The target was an HTH gntR-type domain-containing protein from Streptosporangiales: MLNREGPTPFYKQIADVIAERIRSGDLPPGSPLPSEAQLVEEYRIARTTARRVARELRDLGLAYTVQGEGTFVGEPGPPRNQRKIPRYQEIATEVAERIRRGELPPNRPIPSEQGLIDQYGVSKVTARQAVQRLRQEGWVFTVPHRGTYPNEPEKWPK

The starting design was a 66-residue minibinder: DDDEPVRPVSFRTARWIAELLSGNPGLSPRNRRIIRRQLLHYYRENRDDMHPKIGRTFRAVIRAAQ

Modelled complex:
Amino acid sequence: MLNREGPTPFYKQIADVIAERIRSGDLPPGSPLPSEAQLVEEYRIARTTARRVARELRDLGLAYTVQGEGTFVGEPGPPRNQRKIPRYQEIATEVAERIRRGELPPNRPIPSEQGLIDQYGVSKVTARQAVQRLRQEGWVFTVPHRGTYPNEPEKWPK
Amino acid sequence: DDDEPVRPVSFRTARWIAELLSGNPGLSPRNRRIIRRQLLHYYRENRDDMHPKIGRTFRAVIRAAQ
């Protein structure tokens, strides 16, 4: 099962075991993962190896870390203390950040209204409002019958 | 356990929870209660902006998992 001397790095083998428990529902979404200290103790590994396990699970999209609280199964939602940002504004901010980071390339459209519904679970009205906000702020422009595209960086806000 | 704070999750995670609740017969009763509570919290926090078809699906799954 686990083999320190096999061709697959040991940290990846541990991550795969944990990933299977996550996917099966044994470690349900929202539950905590073993801490670095618990991984060190359970698997007899260095702390740096335990960090690699956690990073691997995050890179797979199976876990996220909350500073000061630990690592948890799934993906985080908006922070609780962020009370009254309308949902369409949250989506627009997230898409704008993806544009800024280059994750949404300039020669391809951003997710359509249906794509935003699929990604965020929101109403058609909310998805439309998010796109309208991105346009108003200078992040995107719409080409009829083709889609909505990131603007040139010169047009981005600030 | 059951008194732990419910952390906010993304739609992708909420959808994943709904799939587990509706489609995984091997889910332990404890884990079923935990993720049902999580999905209920997600639904209550997001229902005003939620796509109606998704909202109906989540509510049905929550009810069936009681």
């Amino acid at each position: 099962m686990l083999n320190r001397e096999g061709p697959t790095p040991f940290y990846k083998q541990i991550a795969d075991v944990i990933a299977e428990r996550i996917r099966s529902g044994d470690l349900p979404p929202g539950s905590p993962l073993p801490s670095e200290a618990q991984l060190v103790e359970e698997y007899r590994i260095a702390r740096t190896t335990a960090r690699r396990v956690a990073r691997e699970l995050r890179d797979l999209g199976l876990a996220y870390t909350v500073q000061g609280e630990g690592t948890f199964v799934g993906e985080p939602g908006p922070p609780r203390n962020q009370r009254k940002i309308p949902r369409y504004q949250e989506i627009a901010t997230e898409v704008a950040e993806r544009i800024r980071r280059g994750e949404l390339p300039p020669n391809r459209p951003i997710p359509s209204e249906q794509g935003l519904i699929d990604q965020y679970g929101v109403s058609k009205v909310t998805a439309r409002q998010a796109v309208q906000r991105l346009r108003q702020e200078g992040w995107v422009f719409t080409v009829p019958h083709r889609g909505t595209y990131p603007n040139e960086p010169e047009k981005w806000p600030k | 356990d059951d008194d732990e704070p419910v952390r906010p999750v993304s739609f992708r995670t909420a959808r994943w929870i709904a799939e587990l609740l509706s489609g995984n017969p091997g889910l332990s009763p404890r884990n079923r209660r935990i993720i049902r509570r999580q999905l209920l919290h997600y639904y209550r926090e997001n229902r005003d902006d939620m796509h109606p078809k998704i909202g109906r699906t989540f509510r049905a799954v929550i009810r069936a998992a009681q």

The site lay largely on target loops. In one region, the binder's first two helices covered target G25, P28 and P29, while its N-terminal loop ran past target E69, F72 and the stretch from E75 to R80. In the other, binder F11, D49, H51 and I54 met the target surface around Y120, G121 and S123.

All structures and binding outcomes here were computed, not measured. Each trial made one change to the current lead, meaning the best binder up to that point.

Trial 1 made I17A in the binder's first helix, where isoleucine had rested against target P29. Computed binding to the target was tighter. Alanine only grazed that proline, while binder I34 gained contact with target P28 and binder I35 with target P29. The smaller side chain probably let the second helix settle closer to the proline pair. I17A was carried forward.

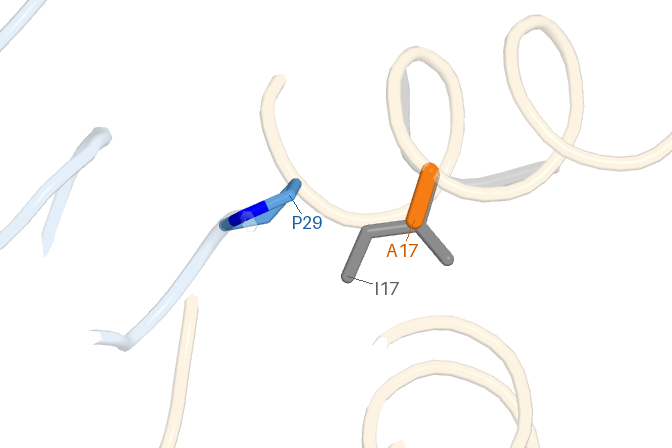
I17A beside target P29, with the old side chain gray, the new one orange and the target blue. Only one of the repeated predictions is pictured each time, with dashes for its possible hydrogen bonds; the description keeps to bonds found in a majority of the models.

Trial 2 made R7P in the N-terminal loop, where arginine had formed a salt bridge with target E69 and lain against target F72. The predicted interaction lost strength against the current lead. Proline kept the aromatic contact, and binder P8 gained a backbone hydrogen bond to target Y64, but this apparently did not repay the lost charge pair. Arginine stayed.

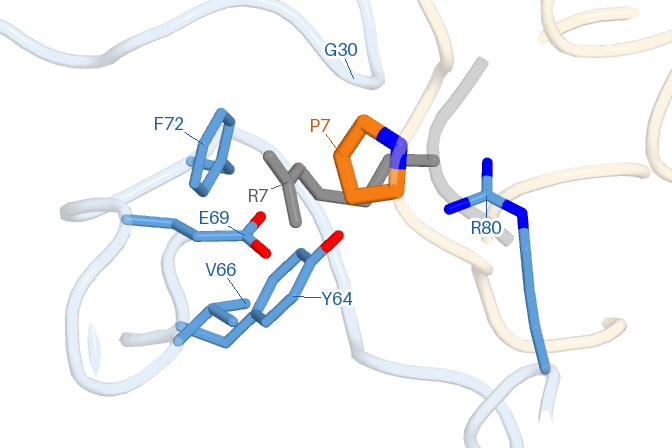
R7P with target Y64, E69 and F72.

Trial 3 made I35S in the second helix, where isoleucine had covered target P28 and P29. The modelled verdict was strongly destabilizing for binding. The variant could not be placed reliably on the target, so its contacts were unknown. A small polar serine was probably a poor partner for the nonpolar proline rings, and the change was dropped.

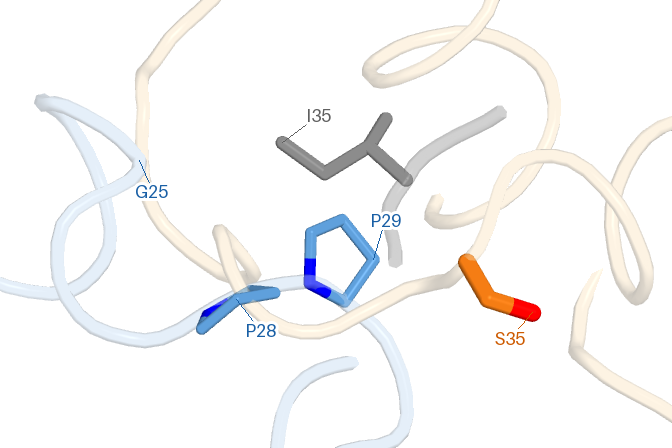
I35S overlaid on the earlier design's pose, near target G25, P28 and P29.

Trial 4 made R15K in the first helix, where arginine had only brushed target D118. Predicted affinity showed no real departure from the current lead. Lysine found no lasting partner, suggesting that this swap of positive side chains was peripheral to the interface. Arginine was retained.

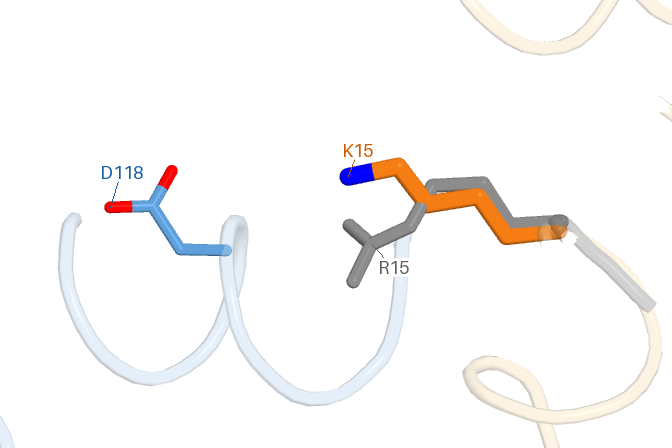
R15K near target D118.

Trial 5 made F11M at the start of the first helix, where phenylalanine had lain across target Q119, Y120 and G121. This variant's modelled binding was on par with that of the current lead. Methionine still covered target Y120 and G121, and binder R15 gained a hydrogen bond to the backbone of target D118. A flexible hydrophobic chain seemed able to replace the ring, but it was not adopted.

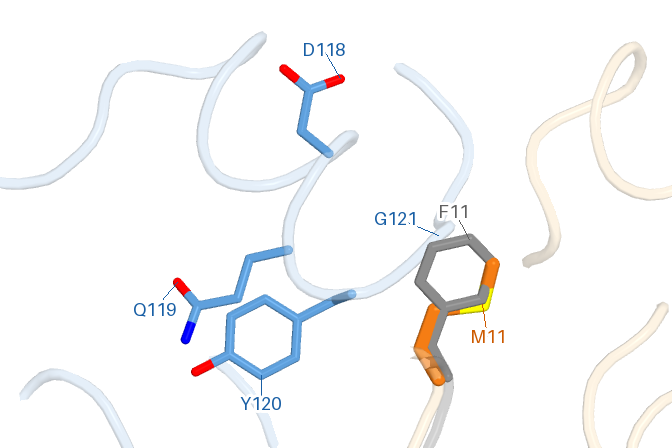
F11M with target Q119, Y120 and G121.

Trial 6 made S10Y just before the first helix, where serine had nestled against target E75, hydrogen bonding through both backbone and side chain. Computed binding was far weaker, and no dependable bound arrangement emerged. Tyrosine was probably too bulky where the backbones met, and its hydroxyl too distant to replace serine's. Serine stayed.

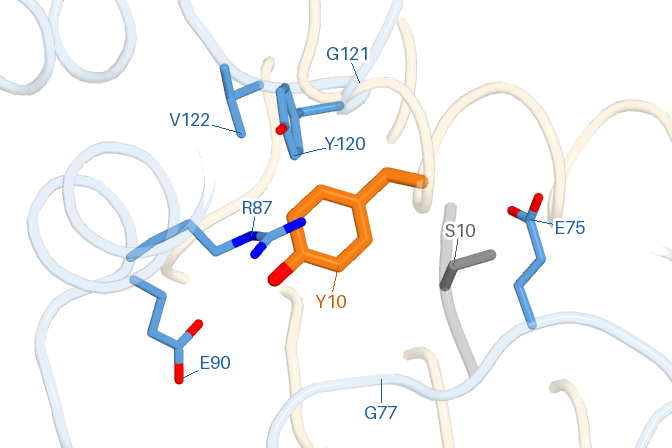
S10Y overlaid on the earlier design's pose, near target E75, G77 and Y120.

Trial 7 made H51N in the loop before the third helix, where histidine had touched target I117 and shared a backbone hydrogen bond with target G121. The predicted interaction kept about the strength of the current lead. Asparagine preserved these contacts, and binder F11 and R15 gained contact with target D118. The backbone bond presumably had no need of histidine's ring. The change was not kept.

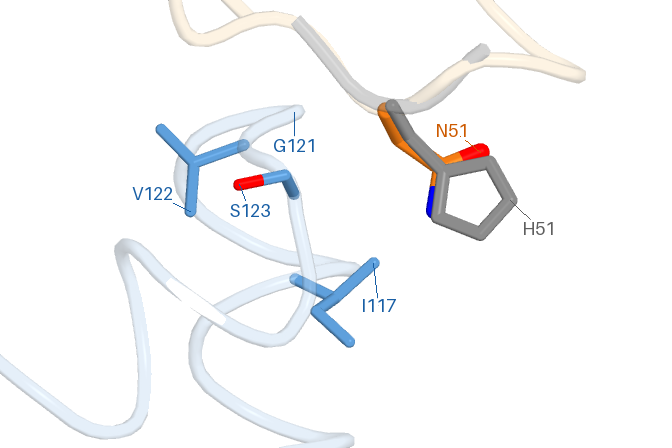
H51N with target I117 and G121.

Trial 8 made F11S, replacing the first-helix ring that had covered target Q119, Y120 and G121. The change was predicted to be strongly destabilizing for binding, and the variant had no reliable placement. Since methionine had been tolerated, the likely cause was loss of hydrophobic bulk rather than of aromatic character. Phenylalanine remained.

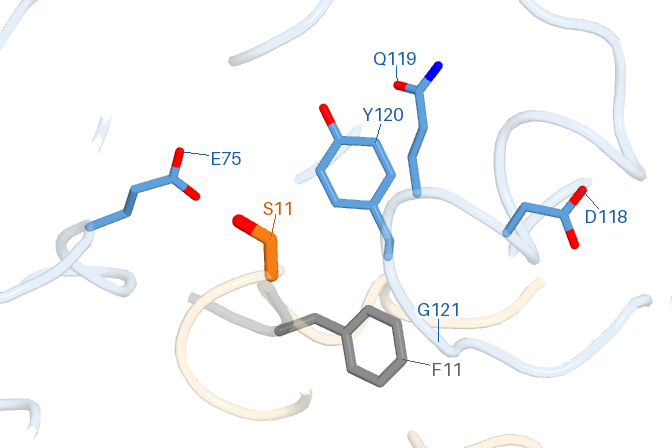
F11S overlaid on the earlier design's pose, near target Q119, Y120 and G121.

Trial 9 made H41Y in the second helix, where the current lead's histidine had leaned on target R80 and hydrogen bonded to it. Predicted affinity improved over the current lead. Tyrosine made only glancing contact with that arginine and nothing new appeared elsewhere, so the contacts did not explain the gain. H41Y was carried forward with I17A.

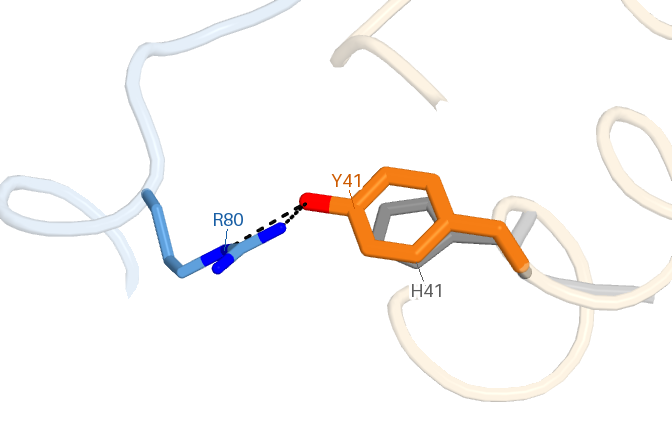
H41Y beside target R80.

Trial 10 made L27A in the loop between the first two helices, where leucine had sat against target G25. Binding of this variant was modelled as comparable to the current lead's. Alanine just reached target S24. Binder V6 and P8 gained contact with target R80, while binder I35 left target P29 and binder R7 traded its hydrogen bond to target Y64 for packing. These shifts may have cancelled out. Leucine stayed.

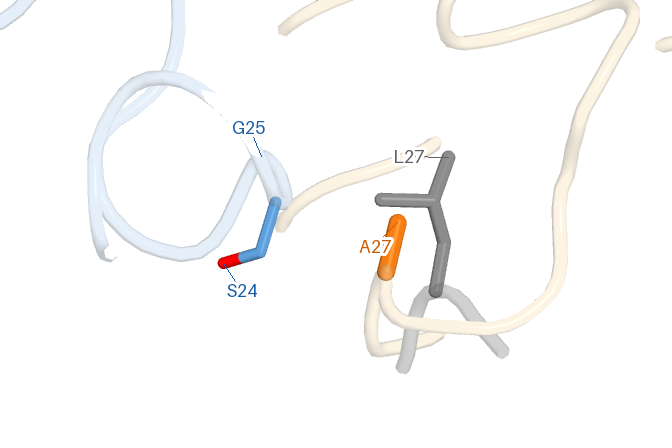
L27A with target S24 and G25.

Trial 11 made E4P in the N-terminal loop, where glutamate had touched target P32. Tighter binding was computed for this change. Proline kept that contact, and binder S10 added a backbone hydrogen bond with target P76. Because proline restricts backbone motion, it may have held the loop in a shape suited to the target. E4P joined I17A/H41Y in the current lead.

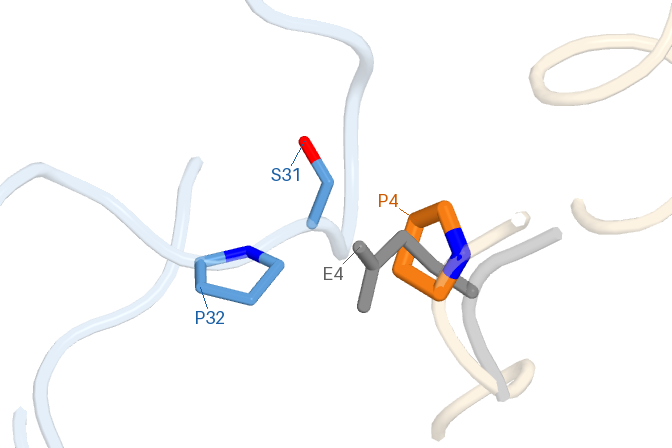
E4P with target S31 and P32.

Trial 12 made A17M in the first helix, where alanine by then sat against target P29. The predicted interaction lost much of its strength. Methionine still touched the proline, but binder T13 no longer did, and binder R7 lost its hydrogen bond to target Y64. Binder W16 met target I22 and V73, as it had in the starting design, suggesting that added bulk displaced the helix. Alanine stayed.

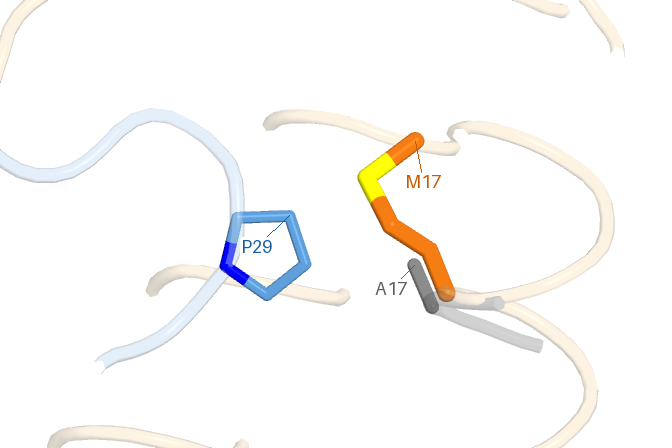
A17M beside target P29.

Trial 13 made H51Y, replacing the loop histidine that had met target I117 and the backbone of target G121. The modelled verdict was neutral for binding. Tyrosine held the same contacts. Binder R15 and D49 gained hydrogen bonds to target D118 and S123 respectively, while binder P8 left target P79. There appeared to be room for a larger ring but no net benefit, and histidine remained.

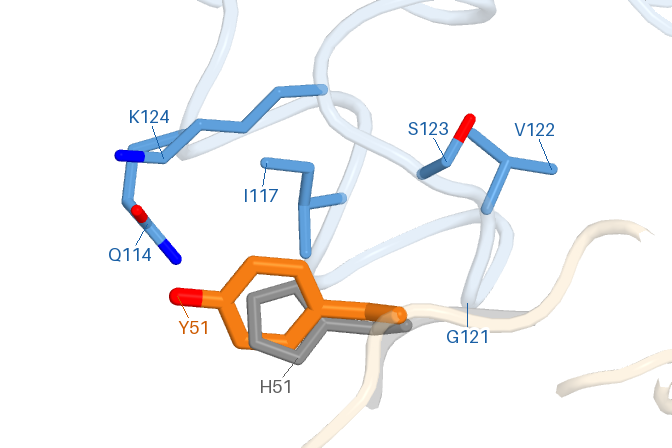
H51Y with target I117, G121 and S123.

Trial 14 made A17V, replacing the first-helix alanine that faced target P29. Predicted affinity declined steeply from the current lead. Valine kept the contact, but binder T13 left target P29 and G74, binder P8 left target P79, and binder W16 again met target I22 and V73. Even a small branched side chain seemed to spoil the close fit, and it was discarded.

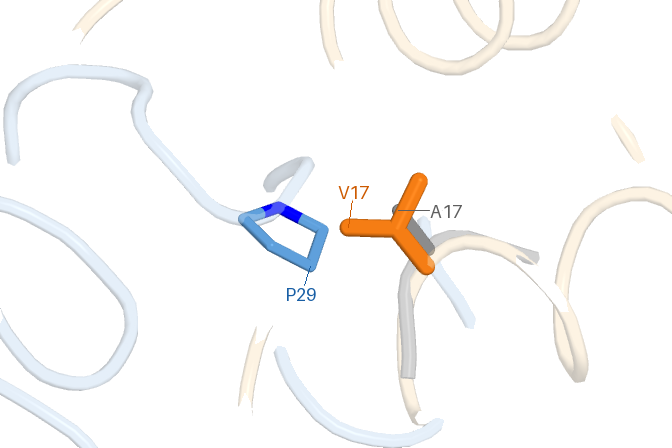
A17V beside target P29.

Trial 15 made H51L at the loop position that had touched target I117 and bonded to the backbone of target G121. This variant's predicted binding was weaker than the current lead's. The contacts were unchanged and offered no explanation. Given the tolerance for asparagine and tyrosine, the position may have preferred a side chain with a polar group. Histidine stayed.

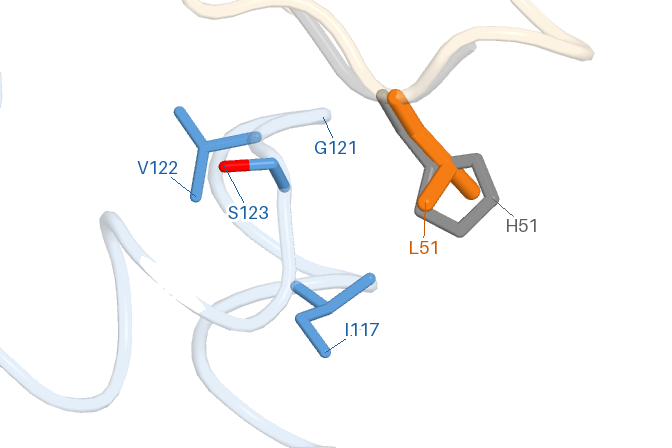
H51L with target I117 and G121.

Trial 16 made D49L in the same loop. Aspartate had lain against target R87 and hydrogen bonded to target T126 and, backbone to backbone, to target S123. Computed binding was weaker. Leucine kept only the arginine contact, and binder P8 left target P79, although binder R15 gained a bond to target D118. Losing the loop's hydrogen bonds and a negative charge beside arginine probably accounted for the decline. Aspartate was retained.

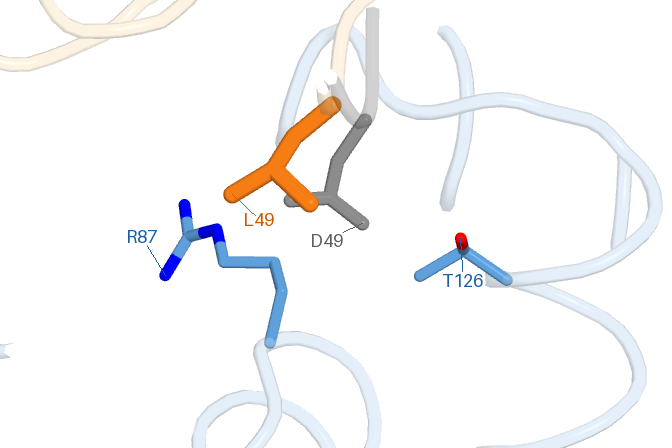
D49L with target R87 and T126.

Trial 17 made A17L where the first helix met target P29. The modelled interaction lost a great deal of strength against the current lead. Leucine touched the proline, but binder T13 left target P29 and G74, and binder W16 moved from target R23 to I22. As with methionine and valine, crowding was the likely cause, and alanine remained.

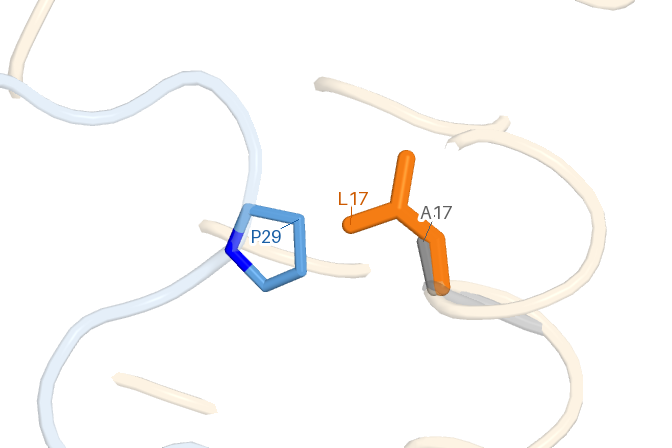
A17L beside target P29.

Trial 18 made S10Y in the updated lead, where the loop serine had bonded to the backbone of target P76 as well as to target E75. The predicted effect on binding was strongly destabilizing. Again no trustworthy bound structure emerged, suggesting that E4P/H41Y had made no room for a ring here. Serine stayed.

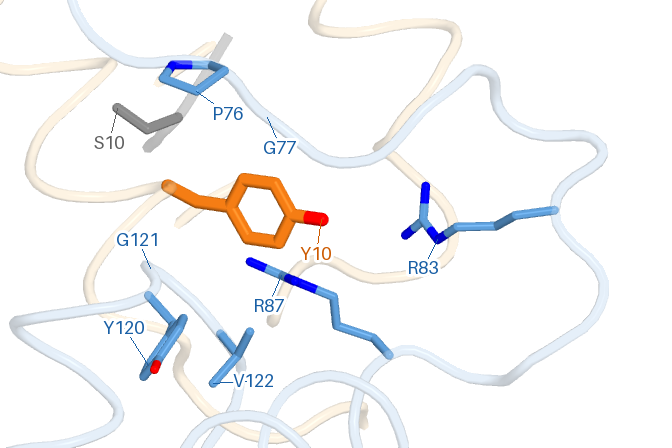
S10Y overlaid on the earlier design's pose, near target P76, G77 and Y120.

Trial 19 made Q38R in the second helix, where glutamine had skimmed target P29 and G30. Predicted affinity fell far below that of the current lead. Arginine hydrogen bonded to the backbone of target P29 and pressed on target G30, and binder W16 met target I22 and V73. However, binder R7 and S10 lost their bonds to target Y64 and P76 respectively. The longer side chain may have gained its local contacts by shifting the binder. It was not kept.

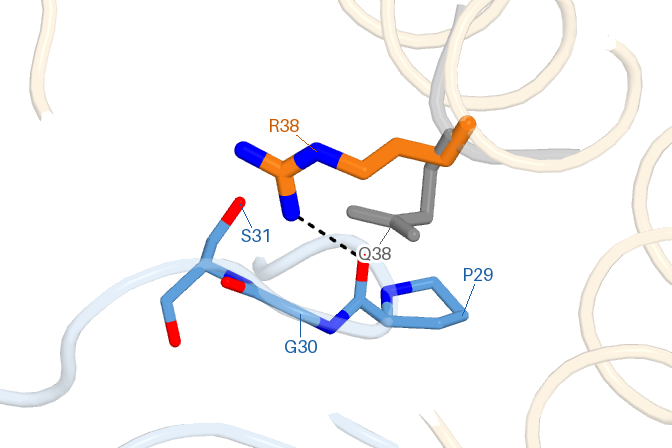
Q38R with target P29, G30 and S31.

The best design overall was E4P/I17A/H41Y, with a confidently modelled interface and far better predicted binding than the start: DDDPPVRPVSFRTARWAAELLSGNPGLSPRNRRIIRRQLLYYYRENRDDMHPKIGRTFRAVIRAAQ

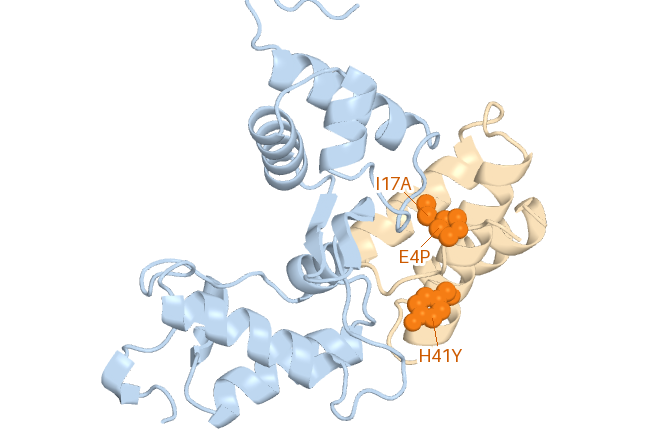
The final complex, with the target pale blue, the binder pale orange and the E4P/I17A/H41Y side chains as orange spheres.

The predictions favored a close fit around target P28 and P29, with a small alanine at binder position 17 and a hydrophobic isoleucine at 35. Along the binder's N-terminal loop, they favored proline at 4, arginine at 7 to pair with target E69, and a compact, hydrogen-bonding serine at 10 against target E75. Around target G121, they favored a sizeable hydrophobic residue at binder position 11, either phenylalanine or methionine, with aspartate at 49 and histidine, asparagine or tyrosine at 51. Tyrosine was preferred at binder position 41 for no evident reason, while 15 and 27 tolerated the changes tried.

The predictions argued most strongly against added bulk at binder positions 10 and 17, serine at 11 or 35, and arginine at 38, and less strongly against proline at 7 and leucine at 49 or 51. New contacts alone were a poor guide: what seemed to matter was keeping the binder seated closely on the target's loops.